# Fitting a helical minibinder to a beta/gamma crystallin domain

The site on this target mixes two kinds of chemistry. Its strands expose leucine, phenylalanine and methionine, while the surrounding loops present charged side chains and open stretches of glycine backbone. A binder has to cover the nonpolar surface without leaving the neighbouring polar groups stripped of water and short of partners.

The target is a beta/gamma crystallin 'Greek key' domain-containing protein from Cyprinidae, and the binder is a 74-residue minibinder that meets it with two helices. Every structure and every effect on binding here is computed, not measured.

Target sequence: MTQGSSHEVKLFERMEYGGQMMALVEDHPNVMDMSQTNQIFSCKVIGGNWLFFIQSNYKGRMYLIRPGEYTRFTEWGGLSARVVSIKRIINN

Starting binder sequence: GLPKEYAEAMPTNLYNAILLLAEAGKILAFADALIDFIKEFKEMVKDSPELRKKAKAAMKLLKKKIKEAEKAAQ

Backbone model:
């Protein structure tokens, strides 16, 4: 982990933080490059605000995810667990 | 129809996303994606006058923030 990262999110394959976990600290235009799934059922946003997208390259439906713990995708406004790209909201 | 959880959460989530992106100076970078999303949401909720009203309000807010960002870039 790079020290001082303002953005960190933990993504889980199952509800209630179950299954495999993937921790991200940067933008990912296709999360399937890191894992074999585009299904994210729960997450913990450790730092920073994030956007989840249902298509690669930051396209399609988007959901704002603020720091907090989300036991299932409906808690961040998702219609399904589908998340394919993830981007940080960085103040400049 | 839309699931109740989505219908209750999405308008607020969308409003907050627009406000946060504007505060971060990123509204122009995401303008096209936000416009496309709001248009899709309006179609998804076309049978709900209340949710269509919220979608229209989100578009109005987005256009305001885009205009403000364009003026600040002058």
């Amino acid at each position: 982990m790079t020290q001082g990262s303002s953005h960190e999110v933990k993504l889980f394959e199952r509800m209630e933080y179950g299954g495999q976990m993937m921790a991200l600290v940067e933008d990912h235009p296709n999360v399937m490059d890191m894992s074999q799934t585009n299904q994210i059922f729960s997450c913990k946003v450790i730092g920073g605000n994030w956007l989840f997208f249902i298509q690669s390259n930051y396209k399609g439906r988007m959901y704002l995810i603020r720091p907090g713990e989300y036991t299932r995708f409906t808690e961040w406004g998702g219609l399904s667990a589908r998340v394919v790209s993830i981007k940080r909201i960085i103040n400049n | 129809g839309l699931p109740k959880e989505y219908a209750e959460a999405m308008p607020t989530n969308l409003y907050n996303a627009i406000l946060l992106l504007a505060e971060a100076g990123k509204i122009l970078a995401f303008a096209d994606a936000l416009i496309d999303f709001i248009k899709e949401f309006k179609e998804m909720v076309k049978d709900s006058p209340e949710l269509r009203k919220k979608a229209k309000a989100a578009m109005k807010l987005l256009k305001k923030k885009i205009k403000e960002a364009e003026k600040a870039a002058q």

Each mutant is built from the best design so far, called the template, and compared with it. Mutations are always in the binder, and target residues are marked as such.

## 1. F37V

F37, on helix 2, rests against target R61 and M62. As a result of F37V, predicted affinity toward the target drops. The mutant has no reliable modelled pose, so its contacts are unknown. Valine is probably too short to replace a ring that spans the arginine and methionine side chains.

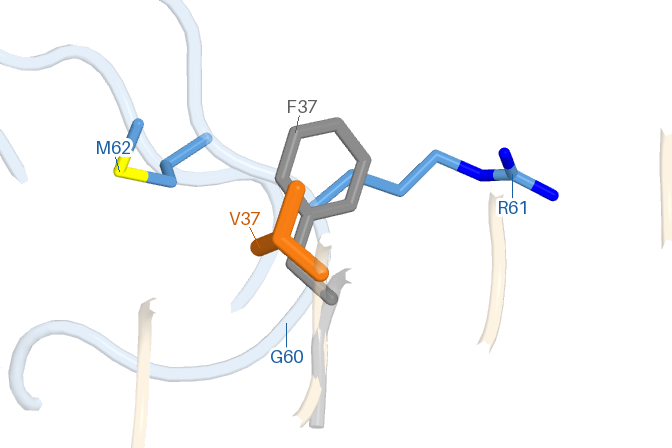
Close-up of F37V with target G60, R61 and M62, showing the old side chain in gray, the new one in orange and target residues in blue. These views use one predicted model apiece and draw its polar contacts as dashes; the discussion ignores those that don't recur across predictions.

## 2. M44K

M44, on helix 2, only grazes target L79. The verdict on M44K is sharply reduced binding in the prediction, with no trustworthy placement of the binder. So slight a contact does not explain so large a loss. Lysine may put a charge in nonpolar surroundings, either at the interface or within the binder.

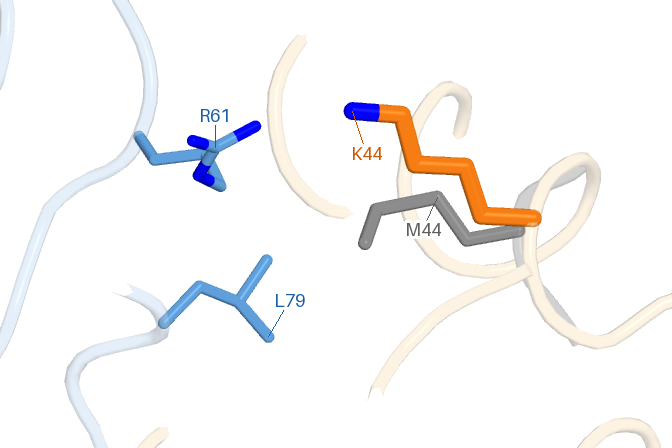
M44K, laid onto the template's pose, with target R61 and L79.

## 3. F30W

F30, on helix 2, sits on the strand residues L51, F53 and K87 of the target. Comment on F30W: it seems to hurt predicted binding badly. No dependable complex emerges. Tryptophan is still aromatic, so the likely difficulty is fitting its larger ring system onto this patch.

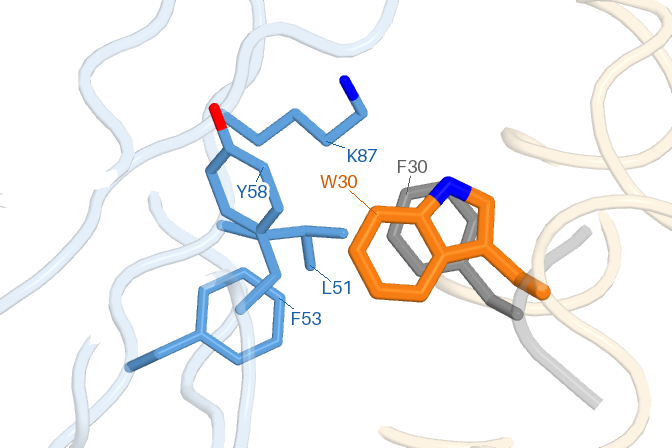
F30W with target L51, F53, Y58 and K87.

## 4. A17P

A17 lies within helix 1 and touches target L64. Due to A17P, the modelled interaction is severely undermined, and the binding geometry becomes uncertain. Proline lacks the amide hydrogen that a helix needs, so it plausibly bends helix 1 and displaces several interface residues at once.

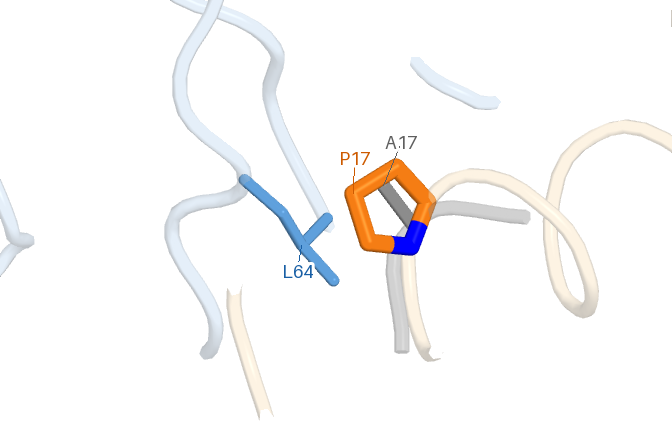
A17P beside target L64.

## 5. L34V

L34, on helix 2, leans on target M62. Against the target, the L34V form is predicted to perform on a par with the template. Valine keeps the contact with target M62, suggesting that a smaller aliphatic group suffices. A backbone hydrogen bond also appears between binder A24 and target N92, without evident net benefit. The template keeps leucine.

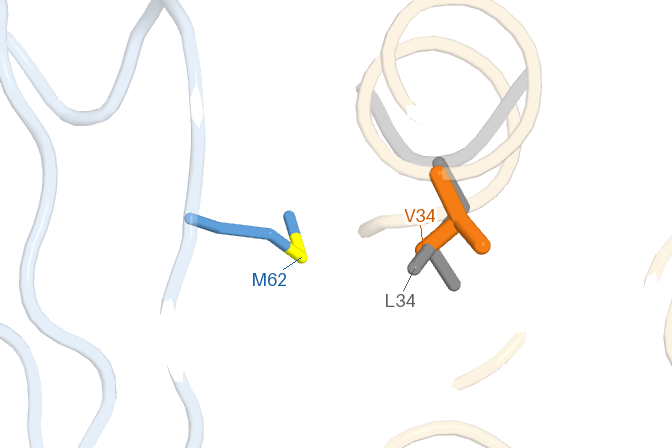
L34V beside target M62.

## 6. Y6W

Y6, on helix 1, lies over the target loop formed by G77, G78 and L79. The computed interaction made by the Y6W mutant loses a great deal of strength against the template. Its pose cannot be assigned with confidence. Packing on glycines brings a side chain close to the target backbone, which may leave too little room for an indole.

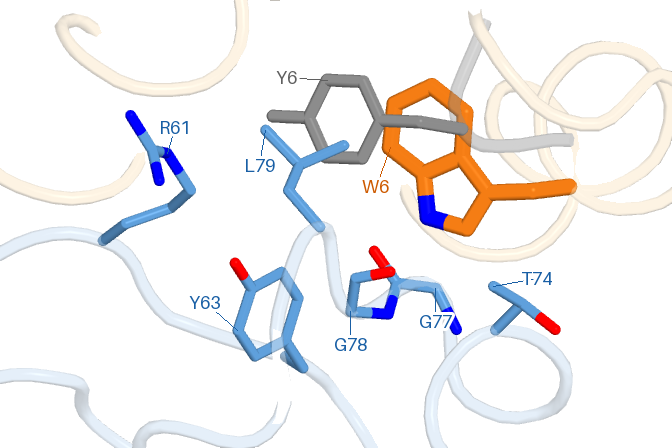
Y6W with target R61, Y63, T74, G77, G78 and L79.

## 7. A24M

A24, on helix 1, touches N91 near the target's C terminus. As a result of A24M, much of the predicted affinity is lost. With no credible pose to inspect, the reason is tentative: the helix may pass so close to the target's tail that a methyl group fits and a long side chain does not.

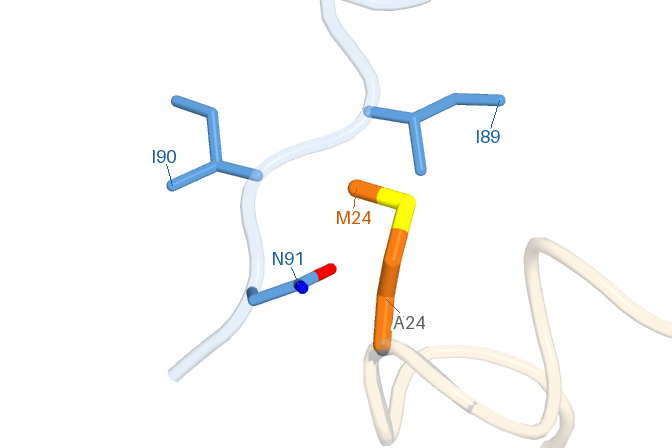
A24M, superimposed on the template's pose, with target I89, I90 and N91.

## 8. L20V

L20, on helix 1, contacts target L64. The verdict on L20V is greatly improved predicted binding, and this mutant becomes the template.

V20 keeps target L64 and adds target N49 and I89. Nearby, binder A24, G25 and K26 all gain hydrogen bonds to target N92, while binder N16 and A17 lose their contacts with target R66 and L64, respectively. Since a shorter side chain reaches more partners, the helix probably settles into a different position, with its end closer to the target's tail.

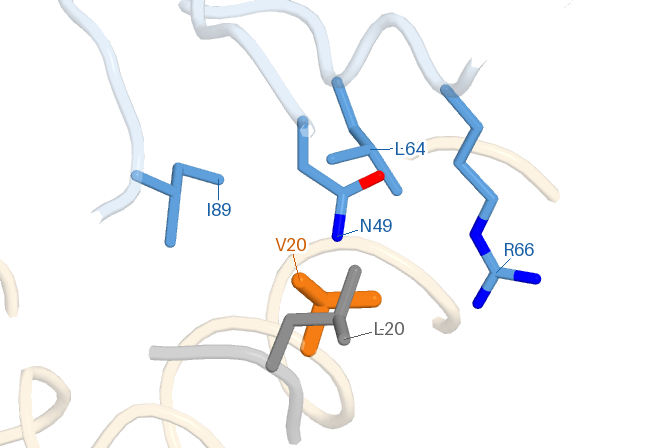
L20V with target N49, L64, R66 and I89.

## 9. N13K

In the new template, N13 on helix 1 nestles against target Y63, L64 and W76 and hydrogen-bonds to the backbone of the last two. Comment on N13K: it seems to do major harm to modelled binding. The binder finds no well-defined position. Asparagine's short amide can both donate and accept hydrogen bonds, a role that the long, donor-only lysine is unlikely to fill.

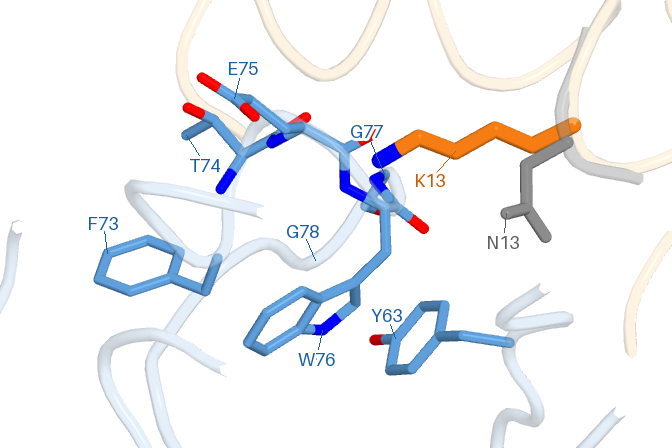
N13K, laid onto the template's pose, with target Y63 and F73 through G78.

## 10. V20A

V20 sits among target N49, L64 and I89. Due to V20A, the predicted interaction is undermined. Alanine touches only target L64, as leucine does in the starting design. Valine thus appears to have the shape for this spot, with alanine too small to reach all the partners and leucine too long to seat among them.

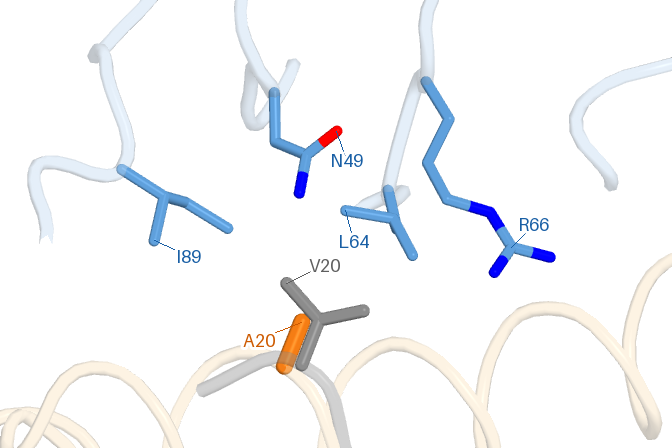
V20A with target N49, L64, R66 and I89.

## 11. M44L

In the current template, M44 rests on target L79. Against the target, the M44L form is expected to perform about as well as the template, which stays unchanged. Leucine only brushes target L79, and binder N16 regains contact with target R66. Set beside M44K, this suggests that nonpolar character matters more here than close packing.

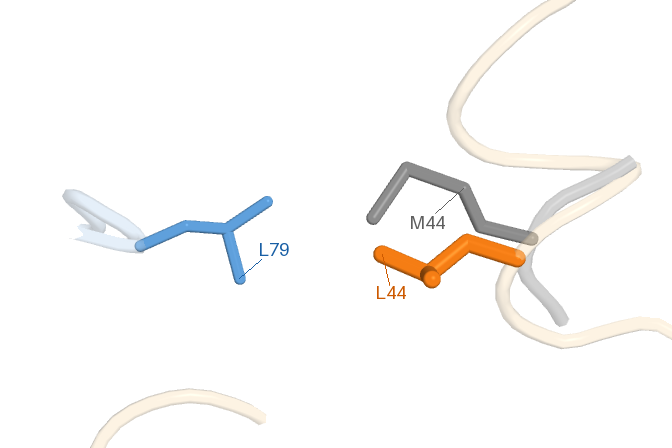
M44L beside target L79.

## 12. N13F

N13 ties helix 1 to the backbone of target L64 and W76. The modelled interaction made by the N13F mutant is far weaker than the template's, and no reliable arrangement is found. A phenyl ring adds bulk and can make neither hydrogen bond. Together with N13K, this points to a need for a compact polar group.

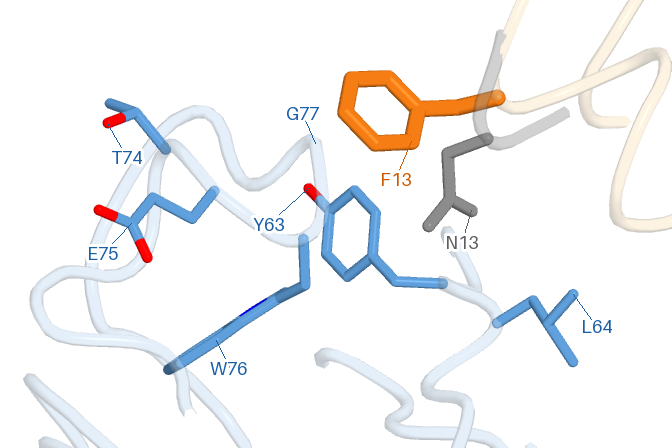
N13F with target Y63, L64 and T74 through G77.

## 13. M10D

M10, on helix 1, covers target G77. As a result of M10D, computed affinity toward the target falls. Aspartate hardly reaches the glycine, and binder E5 loses both its hydrogen bond and its packing with target T74. A short, strongly hydrated carboxylate is probably a poor cover for this loop, loosening the adjacent part of the helix too.

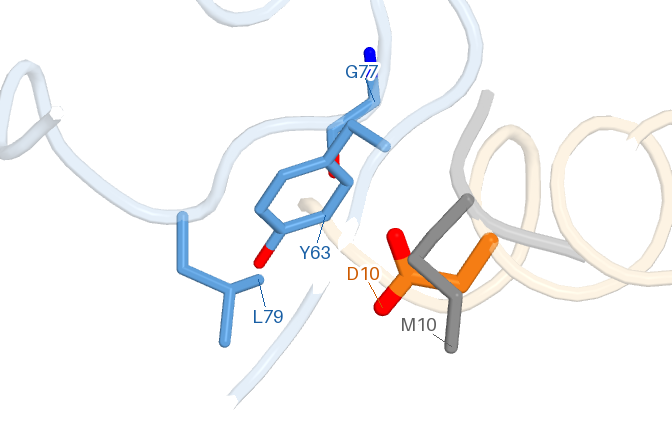
M10D with target Y63, G77 and L79.

## 14. L34N

L34 makes a nonpolar contact with target M62. The verdict on L34N is reduced predicted binding. Asparagine trades that contact for a hydrogen bond to the backbone of target Y58, and binder F30 comes away from target L51, F53 and K87. The new bond apparently cannot repay the lost packing, whereas the tolerated valine keeps this position nonpolar.

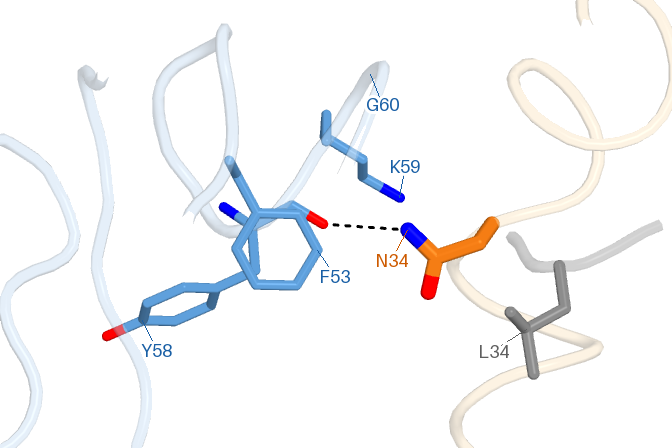
L34N, with the template binder laid onto the mutant's pose, near target F53, Y58, K59 and G60.

## 15. F30Q

F30 now contacts target M62 as well as target L51, F53 and K87. Comment on F30Q: it seems to hurt computed binding severely. The pose is left unresolved. Glutamine presumably cannot replace a flat hydrophobic face on these strands, and the F30W result suggests that size matters as well as aromaticity.

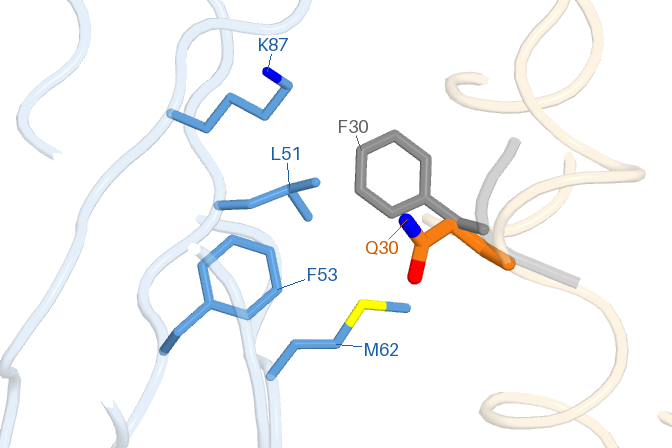
F30Q with target L51, F53, M62 and K87.

## 16. E40W

E40, on helix 2, lies along target R61 and forms a salt bridge with it. Due to E40W, the modelled interaction is weakened. Tryptophan touches target R61 and L79, but the salt bridge is gone and binder M44 loses its hold on target L79. Binder N16 and F37 gain contacts with target R66 and Y63, respectively. The added packing seems to be worth less than the charge pair and the methionine contact it replaces.

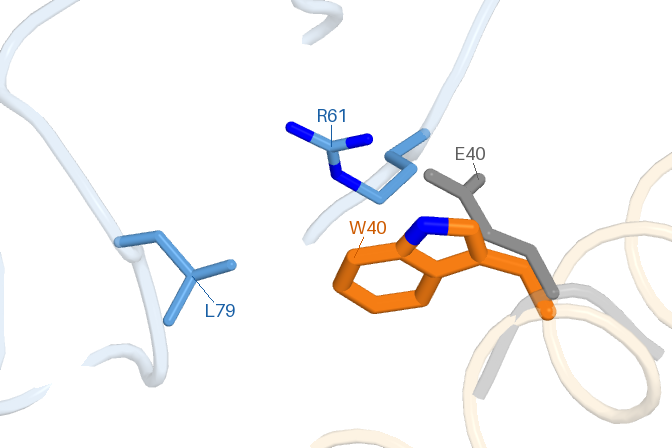
E40W with target R61 and L79.

## 17. A33Q

A33, on helix 2, is only just within reach of target M62. Against the target, the A33Q form is predicted to perform better than the template, and the mutation is carried forward with L20V.

Glutamine lies against target M62 and hydrogen-bonds to the backbone of target Y58 and G60. Elsewhere, binder N16 regains target R66, binder F37 leaves target M62, and binder A24 and G25 lose their bonds to target N92. The likely advantage is that glutamine satisfies exposed loop backbone while leaving binder F30 seated, which L34N does not.

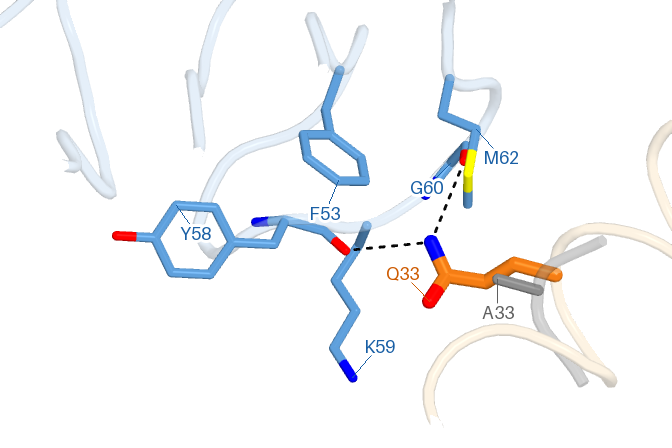
A33Q with target F53, Y58, K59, G60 and M62.

## 18. Y6L

Y6 spans target G77, G78 and L79. The predicted interaction made by the Y6L mutant gains strength over the template, and the mutation is kept.

Leucine sits on target T74 and G77, and binder M10 now reaches target L79. Binder E5 gains a salt bridge with target R72, though it also approaches the like charge of target E75. A smaller side chain may let this end of helix 1 fit more closely, consistent with the poor result for tryptophan.

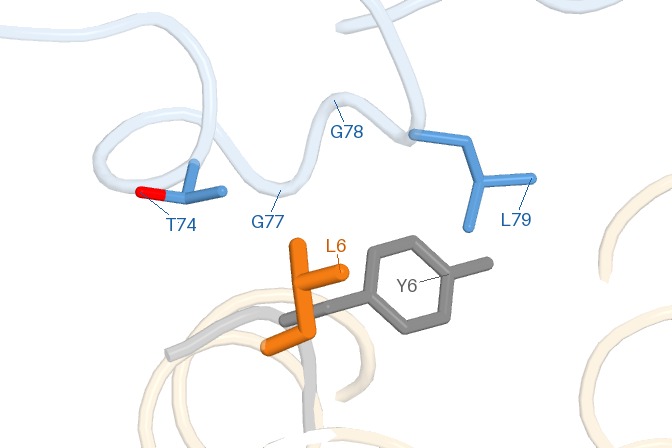
Y6L with target T74, G77, G78 and L79.

## The final design

The best design of the series is Y6L+L20V+A33Q. Its predicted binding is far better than that of the starting design, and its interface is modelled with confidence.

Final binder sequence: GLPKELAEAMPTNLYNAILVLAEAGKILAFADQLIDFIKEFKEMVKDSPELRKKAKAAMKLLKKKIKEAEKAAQ

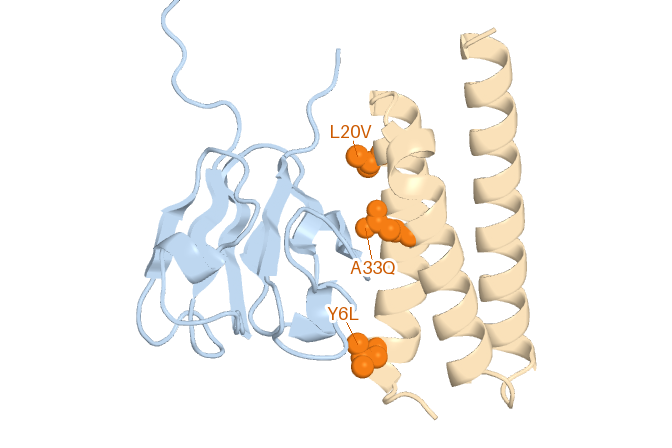
The whole final complex, with the target in pale blue, the binder in pale orange and the side chains that differ from the start as orange spheres.

## What this target wants from a binder

On helix 1, the predictions favor side chains of modest size: leucine at position 6 against target T74 and G77, methionine at 10 over target G77 and L79, valine at 20 among target N49, L64 and I89, and alanine at 24 beside the target's tail. At 13 they favor asparagine, which bonds to the backbone of target L64 and W76.

On helix 2, they favor phenylalanine at 30 on the hydrophobic strands and at 37 beside target R61, with leucine or valine at 34 and methionine or leucine at 44. The preferred polar residues have specific partners: glutamine at 33 for the backbone of target Y58 and G60, and glutamate at 40 for target R61.

The predictions disfavor extra bulk at binder positions 6, 13, 24 and 30, trimming to alanine at 20 or valine at 37, and proline within helix 1. They also disfavor giving up the salt bridge at 40, and the polar or charged replacements tried at 10, 30, 34 and 44. A new hydrogen bond is expected to help most when the hydrophobic packing around it stays in place.